# Editing a minibinder against an Actinomycetota amidohydrolase

The starting design is a 78-residue minibinder set against an amidohydrolase family protein from Actinomycetota, possibly a single domain of it. Every structure and binding outcome here is a computational prediction, not a measurement.

Target: MYARAVELDVPLFIHPAPSGIDGPLLDRRLRRFDLDLQLEFAYEETITVAMLVYGGVLHRHPDLDVCVSHGGGATSVMYPKLRHAARTRAWSPDWLRAEGAFDRLLRRLWFDVHVGDDAAVGLLVDRVGTDHLVYGTNFGGWDSAIHHTPDPALVAVLDDNARRLLRLPPTA

Starting design: SRVLGSVPIVVDDVRATLFMSQVDEYRLAGVLFRDTESDDDNFIEVVARFPARDVPTDEDHIRAARRFLAELLGIPDN

Computed backbone of the complex, before any changes:
């Protein structure tokens, strides 16, 4: 599938599903307080980012564009631990241990900025920059309860980024 | 952008939701389906763009999206 997406020149948007969508919850504690929505989306999104980077999908497909919802879940918070593991763990391949490799691969991923507030957006920007951040491209609407509009100057950049991700011409 | 609607589509037992929208002179097909063949059990949305003049109606848009999904998955569209 990934190789065909590159051949067809199309982006992928990955929306990890909580365990309870079509079966019993992986953790019954997630029934309380809507934690399957509040926490498990972020958990699954963080796993997806790790699988794309550590699993070598991005390494094997240098022209693949993938967007992960909600700023990649907890990725911006967990970033120091994820980066350190890439350099030090026994399972890490040589191409991932190389200086700057984790950051280069992470910065290739695209993220929406549906992350809750300006501080969360700021942390995401600090970790991955602005070039692959998007606004208003969350198809499917899994978390319509969380809505925050960033600073207007940033929104303009994010709109242009979204057009680039979608292979659309820039705005005039 | 302008949201035009959503409909279910099926290609060779793959069930998907097609989200149709238009941005400038392009109609976009966001095809959302569940990847059950990988270890990661994810919902994947792939977005294709078509010149609006090539898919002037919703029926044309749906047909183009079905062909696109078949091509993406390596399935003959019979």
């Amino acid at each position: 599938m990934y190789a065909r997406a590159v051949e067809l020149d199309v982006p992928l948007f990955i929306h990890p599903a909580p365990s309870g969508i079509d079966g019993p919850l992986l953790d019954r504690r997630l029934r309380r307080f809507d934690l399957d929505l509040q926490l498990e989306f972020a958990y699954e999104e963080t796993i997806t980012v790790a699988m794309l980077v550590y699993g070598g999908v991005l390494h094997r497909h240098p022209d693949l564009d993938v967007c992960v919802s909600h700023g990649g879940g907890a990725t911006s918070v967990m970033y120091p631990k994820l980066r350190h593991a890439a350099r030090t763990r026994a399972w890490s391949p040589d191409w991932l241990r190389a200086e700057g490799a984790f950051d280069r691969l992470l910065r290739r991923l695209w993220f929406d900025v549906h992350v809750g507030d300006d501080a969360a957006v700021g942390l995401l920007v600090d970790r991955v920059g602005t070039d692959h951040l998007v606004y208003g491209t969350n198809f499917g609407g899994w978390d319509s309860a969380i809505h925050h509009t960033p600073d207007p100057a940033l929104v303009a950049v994010l709109d242009d980024n979204a057009r680039r991700l979608l292979r659309l011409p820039p705005t005039a | 952008s302008r949201v035009l609607g959503s409909v279910p589509i099926v290609v060779d037992d793959v069930r998907a939701t097609l989200f149709m929208s238009q941005v400038d002179e392009y109609r976009l097909a966001g095809v959302l389906f569940r990847d059950t063949e990988s270890d990661d059990d994810n919902f994947i949305e792939v977005v294709a763009r078509f010149p609006a003049r090539d898919v002037p109606t919703d029926e044309d848009h749906i047909r183009a999206a079905r062909r696109f999904l078949a091509e993406l998955l390596g399935i003959p569209d019979n």

The binder's fourth strand pairs with the target through backbone hydrogen bonds to target Pro11, Phe13 and His15. The binder's helix lies against the target's N-terminal helix, while its Val23, Tyr26 and Leu28 gather around target Leu168. Each step edits the template, meaning the best design so far.

## Step 1

The edits are glutamate 45 to isoleucine and leucine 72 to isoleucine. Glu45 hydrogen-bonds to target His15, and Leu72 rests on target Met1, Arg4, Ala5 and Leu8.

The variant looks like neither a better nor a worse predicted binder, so the template stays. Ile45 loses the His15 bond but keeps its backbone bond to target Phe13, and Ile72 retains only target Ala5 and Leu8. New contacts elsewhere may compensate.

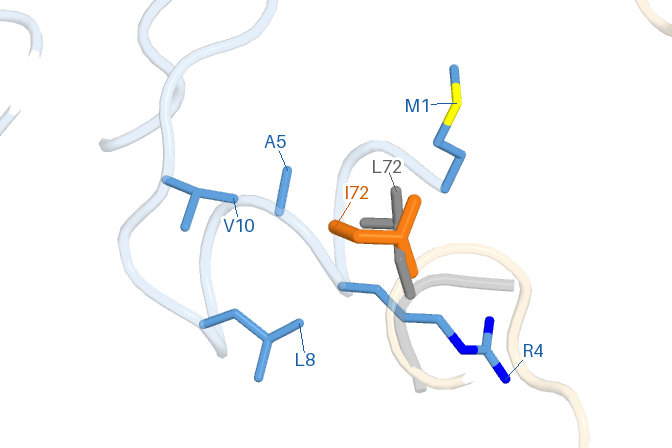
Leucine 72 to isoleucine near target Met1, Arg4, Ala5 and Leu8, with the old side chain gray, the new one orange and target residues blue. In every panel, a dashed line is a polar contact in that particular model; the text follows the consensus of the predictions, so the two can differ.

## Step 2

The edits are arginine 49 to alanine and glycine 74 to tyrosine. Arg49 lies against target Arg167 and hydrogen-bonds to its backbone; Gly74 grazes target Arg4.

These edits in the binder: likely a poorer binder than the template. Alanine cannot reach Arg167, and Tyr74 adds little. Binder Val47 also loses its backbone bond to target Pro11, suggesting that the strand pairing frays.

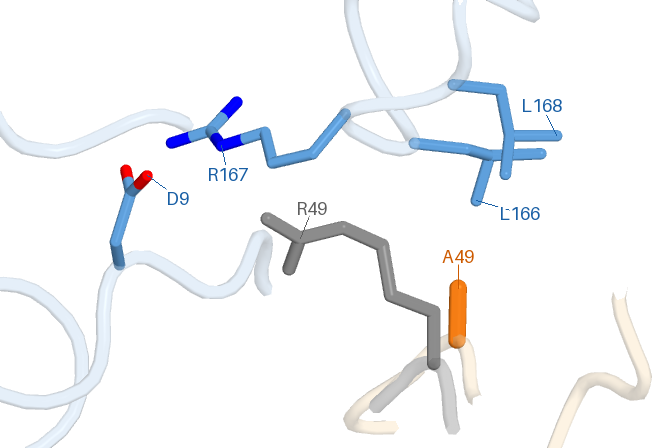
Arginine 49 to alanine beside target Leu166, Arg167 and Leu168.

## Step 3

The edits are asparagine 42 to phenylalanine, valine 46 to aspartate and valine 47 to threonine. Asn42 touches target Ile14, Val46 meets target Val10 and Leu12, and Val47 meets target Phe13, Phe139 and Leu166.

With these edits, the binder is predicted to bind far more loosely, and no reliable complex emerges. Burying a charge and a hydroxyl against hydrophobic residues is a plausible cause, though Phe42 may contribute.

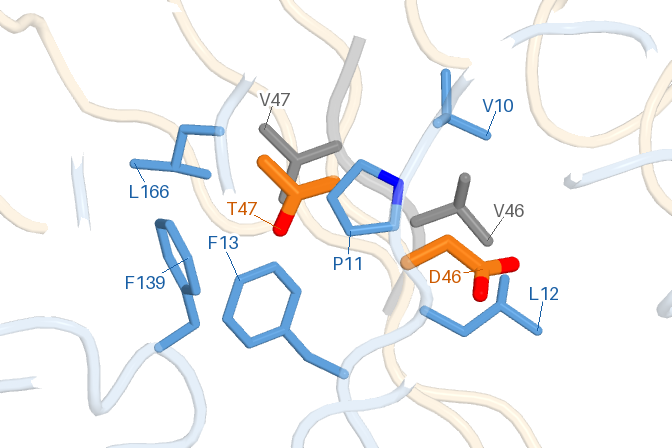
Valine 46 to aspartate and valine 47 to threonine, with target Val10, Leu12, Phe13 and Leu166.

## Step 4

The edits are valine 23 to asparagine and arginine 34 to glutamate. Val23 contacts target Leu168, and Arg34 forms a salt bridge with target Asp22.

The variant looks like a much worse binder, with no trustworthy placement predicted. Glutamate would repel Asp22, and asparagine is a poor partner for leucine; either could be responsible.

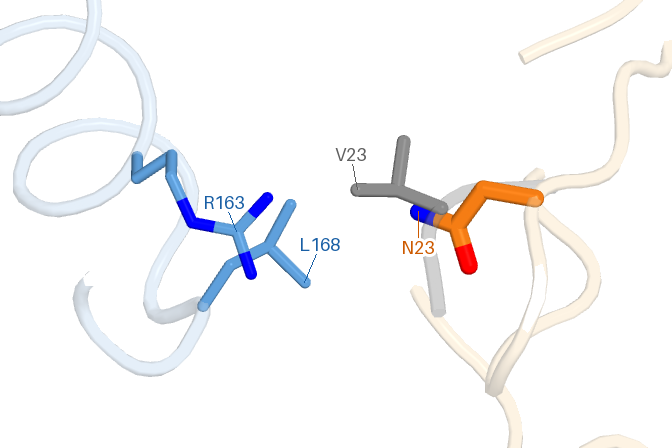
Valine 23 to asparagine near target Arg163 and Leu168.

## Step 5

The edits are leucine 28 to valine, leucine 32 to serine and arginine 49 to lysine. Leu28 contacts target Leu168, Leu32 brushes target His15, and Arg49 holds target Arg167.

The prediction for this trio: likely a poorer binder than the template. Val28 and Ser32 make no lasting target contact. Lys49 preserves the Arg167 interactions, yet binder Val47 again loses its backbone bond, so a positive charge alone may not suffice.

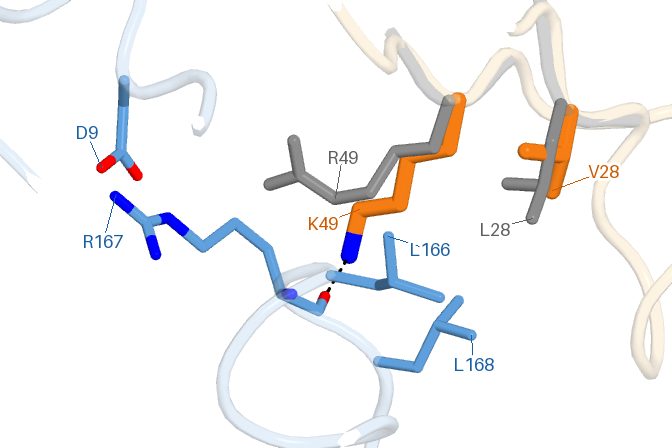
Arginine 49 to lysine and leucine 28 to valine, with target Arg167 and Leu168.

## Step 6

The edits are aspartate 24 to glycine, aspartate 35 to leucine and leucine 73 to glutamine. Asp24 forms a salt bridge with target Arg163; Asp35 and Leu73 skim target Met1 and Arg4, respectively.

Once these are made, the binder is expected to bind far more loosely, and its position becomes uncertain. Glycine removes the bridging charge and may loosen its loop, though the other edits could share the blame.

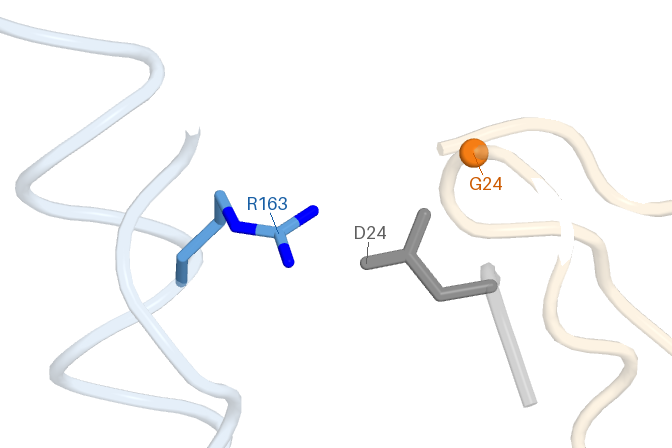
Aspartate 24 to glycine near target Arg163, with the variant laid onto the template's pose.

## Step 7

The edits are phenylalanine 19 to tyrosine and alanine 48 to valine. Phe19 lightly touches target Gly140, and Ala48 lightly touches target Val10.

The variant looks like a worse predicted binder than the template. Val48 sits more fully on Val10, while Tyr19 grazes target Phe139 and Gly140. These contacts do not explain the decline.

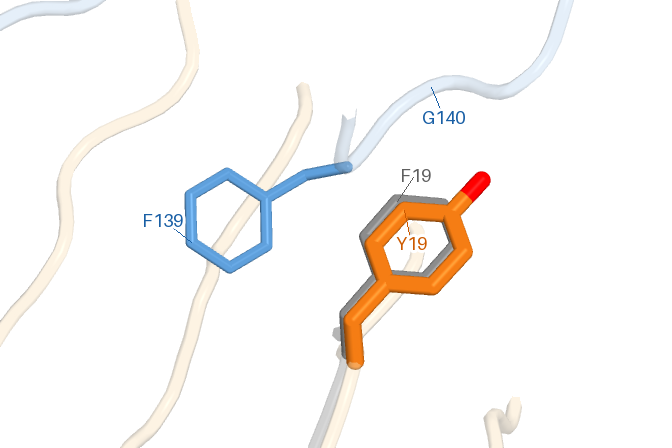
Phenylalanine 19 to tyrosine beside target Phe139 and Gly140.

## Step 8

The edits are phenylalanine 33 to tyrosine and arginine 49 to valine. Phe33 rests on target Met1, and Arg49 bonds to target Arg167.

This pair in the binder: likely poorer predicted binding. Tyr33 draws back from Met1, and Val49 trades Arg167 for target Leu168. Binder Val47 loses its backbone bond, as with the earlier replacements of Arg49, hinting that arginine steadies this end of the strand.

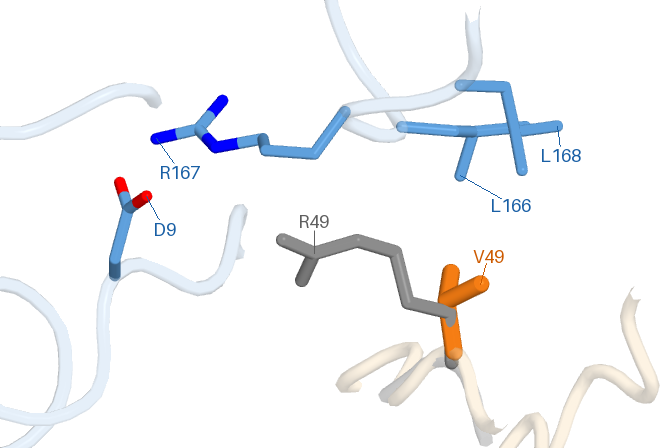
Arginine 49 to valine beside target Arg167 and Leu168.

## Step 9

The edits are glutamate 45 to phenylalanine, valine 47 to isoleucine and leucine 73 to phenylalanine. Glu45 bonds to target Phe13 and His15, Val47 pairs with target Pro11, and Leu73 grazes target Arg4.

So edited, the binder is predicted to bind far more loosely. Phe45 and Ile47 both press on target Phe13 and Phe139, but the His15 and Pro11 bonds disappear. The added bulk may pry the strands apart. Phe73 stays peripheral.

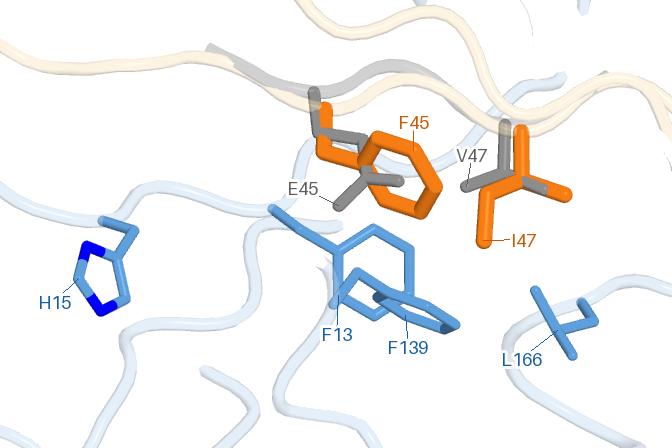
Valine 47 to isoleucine and glutamate 45 to phenylalanine, with target Phe13, His15, Phe139 and Leu166.

## Step 10

The edits are phenylalanine 19 to histidine, aspartate 41 to arginine and isoleucine 44 to valine. Phe19 skims target Gly140, Asp41 sits near the like charge of target Asp22, and Ile44 contacts target Met1 and Leu12.

The variant looks like a better predicted binder and becomes the template. Arg41 forms a salt bridge with Asp22, bonds through its backbone to target Ala17, and touches target Ser19 and Glu44. Val44 keeps the old contacts, and His19 has no stable ones. Turning repulsion into attraction is the likeliest reason, though that edit is not tested alone.

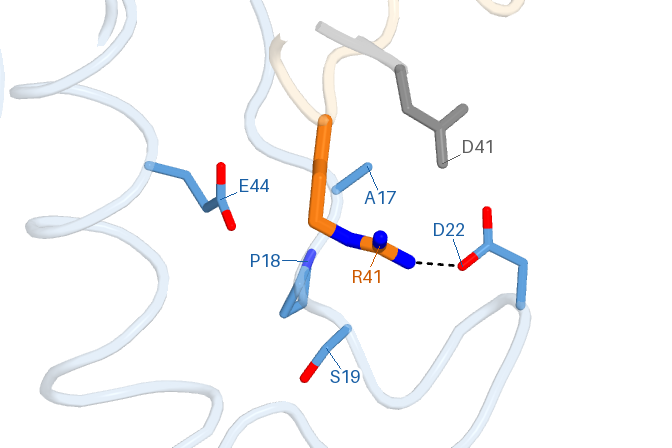
Aspartate 41 to arginine among target Ala17, Ser19, Asp22 and Glu44.

## Step 11

The edits are phenylalanine 43 to isoleucine and glutamate 45 to asparagine. Phe43 touches target Ala17 and bonds through its backbone to target His15; Glu45 bonds to target Phe13 and His15.

These edits in the binder: likely on par with the template, which stays. Both backbone bonds survive, which may explain the tolerance, although Asn45 lacks the His15 bond and binder Arg41 loses its salt bridge.

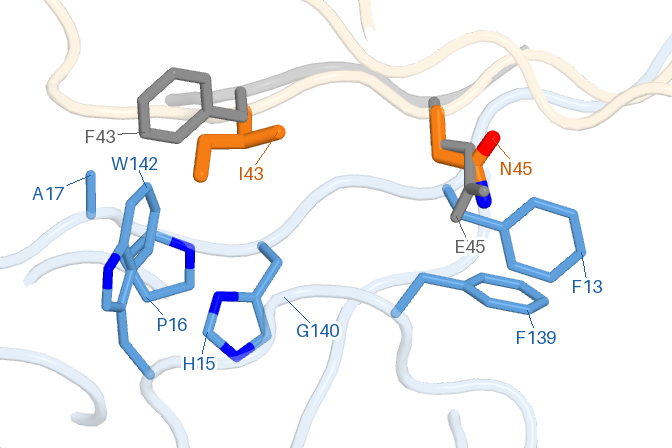
Phenylalanine 43 to isoleucine and glutamate 45 to asparagine, with target Phe13, His15, Ala17 and Phe139.

## Step 12

The edits are arginine 34 to leucine and arginine 49 to glutamine. These arginines engage target Asp22 and Arg167, respectively.

With both replaced, the binder is expected to bind far more loosely. It shifts so that Leu34 lands on target Leu166 and Leu168, while Gln49 grazes target Ala17. The arginines probably help fix its orientation.

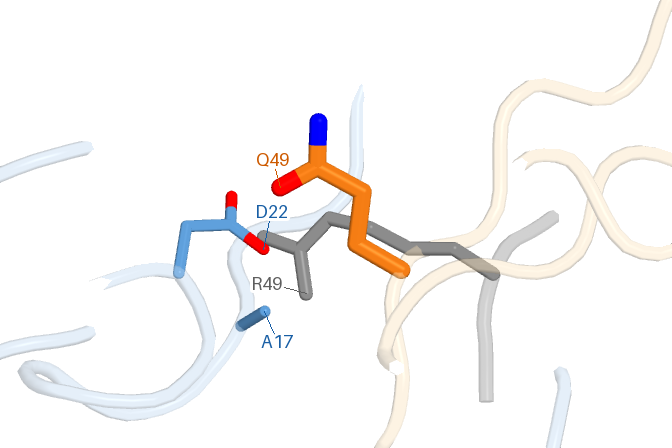
Arginine 49 to glutamine with target Ala17 and Asp22, the old binder laid onto the new pose.

## Step 13

The edits are arginine 34 to isoleucine and valine 46 to asparagine. Arg34 pairs with target Asp22, and Val46 covers target Val10 and Leu12.

The variant looks like a much worse binder, and the prediction finds no dependable arrangement. Losing the salt bridge and putting an amide on a hydrophobic patch could each account for this.

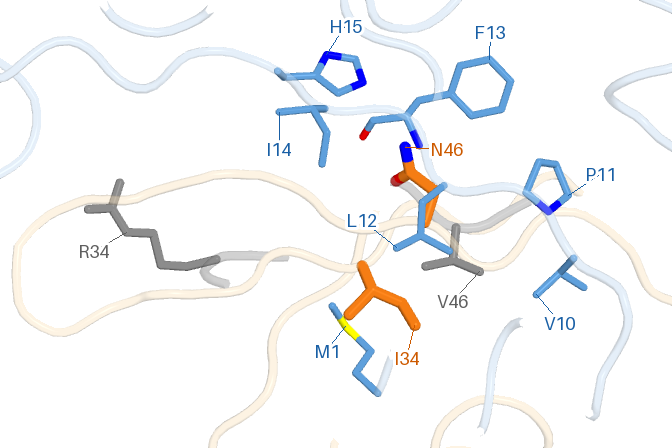
Valine 46 to asparagine and arginine 34 to isoleucine near target Val10, Leu12 and Phe13, with the variant laid onto the template's pose.

## Step 14

The edits are aspartate 40 to tyrosine and glycine 74 to glutamine. Asp40 brushes target Ile47, Thr48 and Met51; Gly74 brushes target Arg4.

The prediction for this pair: likely on par with the template, which is kept. Tyr40 hydrogen-bonds to target Tyr2 and rests on target Ile14, Thr48 and Met51, while Gln74 meets Arg4. Why the added contacts bring no gain is unclear.

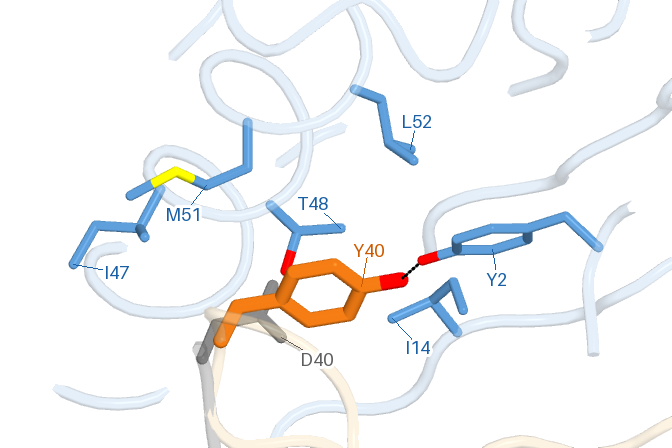
Aspartate 40 to tyrosine among target Tyr2, Ile14, Thr48 and Met51.

## Step 15

The edits are phenylalanine 43 to proline and glycine 74 to aspartate. Phe43 touches target Ala17 and bonds to the backbone of target His15; Gly74 skims target Arg4.

Once edited, the binder is predicted to bind more tightly, and it becomes the template. Pro43 keeps the Ala17 contact but, lacking an amide hydrogen, gives up the backbone bond. Binder Arg41 moves its salt bridge from target Asp22 to target Glu44, and Asp74 makes no lasting contact. Proline may stiffen the loop favorably, but neither edit is isolated.

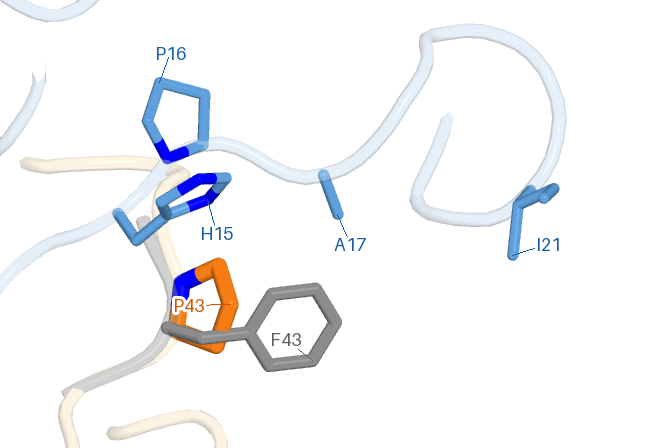
Phenylalanine 43 to proline beside target His15, Pro16 and Ala17.

## Step 16

The edits are aspartate 39 to glutamate and aspartate 58 to asparagine. Neither original residue contacts the target consistently.

The variant looks like neither a better nor a worse predicted binder, and the template stands. Glu39 just reaches target Met51 and Asn58 stays clear, consistent with little change.

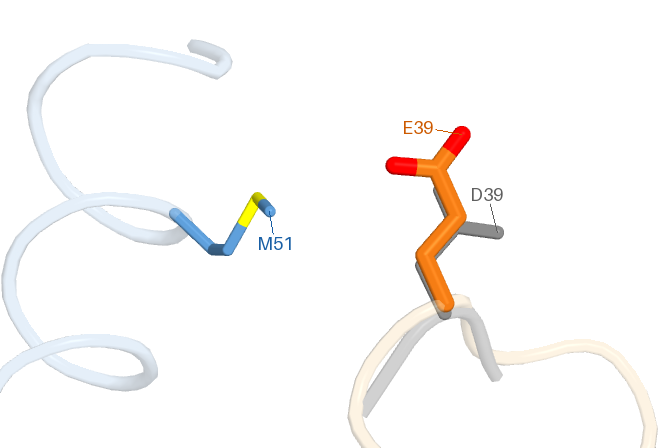
Aspartate 39 to glutamate near target Met51.

## Step 17

The edits are aspartate 39 to glutamate and alanine 65 to glycine, in the binder's helix. Neither original residue has a regular target partner.

This pair in the binder: likely a better binder, and the new template. Glu39 again grazes target Met51, Gly65 stays out of contact, and binder Leu72 leaves target Leu8. Comparison with step 16 points toward Gly65, but the contacts do not explain the gain.

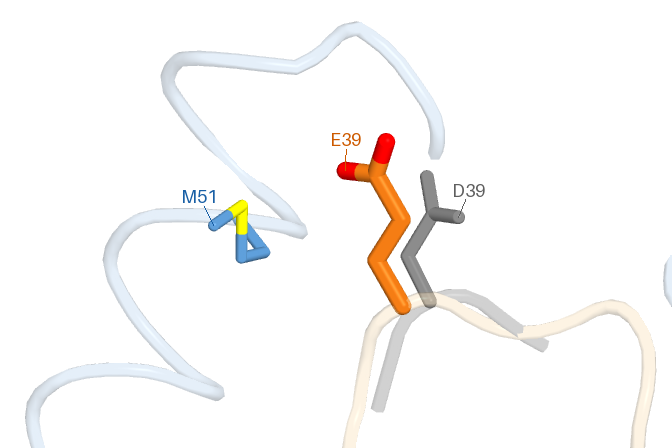
Aspartate 39 to glutamate beside target Met51.

## Step 18

The edits are aspartate 12 to serine, histidine 19 to glutamate and proline 43 to leucine. Asp12 has no stable target contact, His19 skims target Gly140, and Pro43 rests on target Ala17.

With these edits, the binder is predicted to bind far more loosely. Leu43 restores the backbone bond to target His15, but binder Asp40 loses its hold on target Thr48, and binder Arg41 its salt bridge to target Glu40. The loop may have rearranged, though Ser12, still out of contact, and Glu19, grazing target Phe139, could also matter.

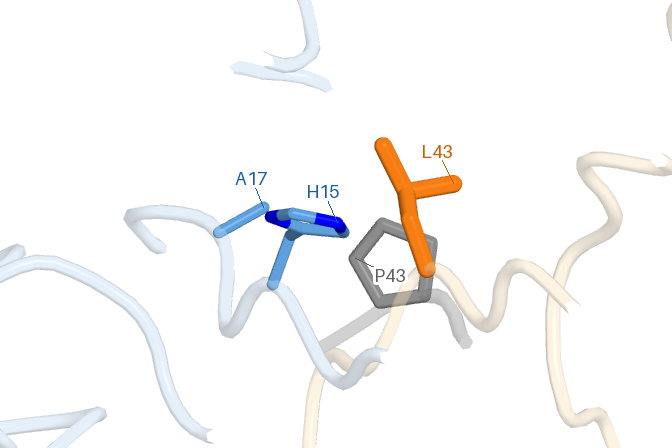
Proline 43 to leucine beside target His15 and Ala17.

## The final design and what the target wants

The best design is the template from step 17. It carries His19, Glu39, Arg41, Pro43, Val44, Gly65 and Asp74, and is predicted to bind far better than the start, with a confidently modelled interface.

Final design: SRVLGSVPIVVDDVRATLHMSQVDEYRLAGVLFRDTESEDRNPVEVVARFPARDVPTDEDHIRAGRRFLAELLDIPDN

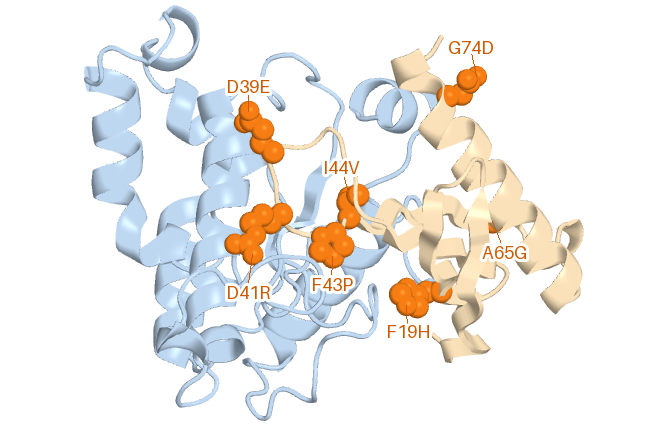
The whole final complex, with the target pale blue, the binder pale orange and side chains that differ from the start as orange spheres.

The predictions favor a binder strand paired with target Pro11 and Phe13, with compact hydrophobic side chains at binder positions 44, 46 and 47. Position 45 accepts glutamate, isoleucine or asparagine. Nonpolar cover flanks the strand: binder Val23 and Tyr26 on target Leu168, and binder Phe33, Phe68 and Leu72 on the target's N-terminal residues.

Around that core, they favor binder Arg34 facing target Asp22, binder Arg41 facing target Glu40 and Glu44, and binder Asp24 facing target Arg163. Binder Arg49 holds the backbone of target Arg167, while the loop carrying binder Pro43 reaches target Thr48 through Asp40 and Asn42.

Since edits always come in groups, the cautions are inferences: avoid polar residues at binder position 46, added bulk at 45 and 47 together, acidic residues facing target Asp22, and replacing binder Arg34 or Arg49. Extra contacts alone do not reliably improve predicted binding.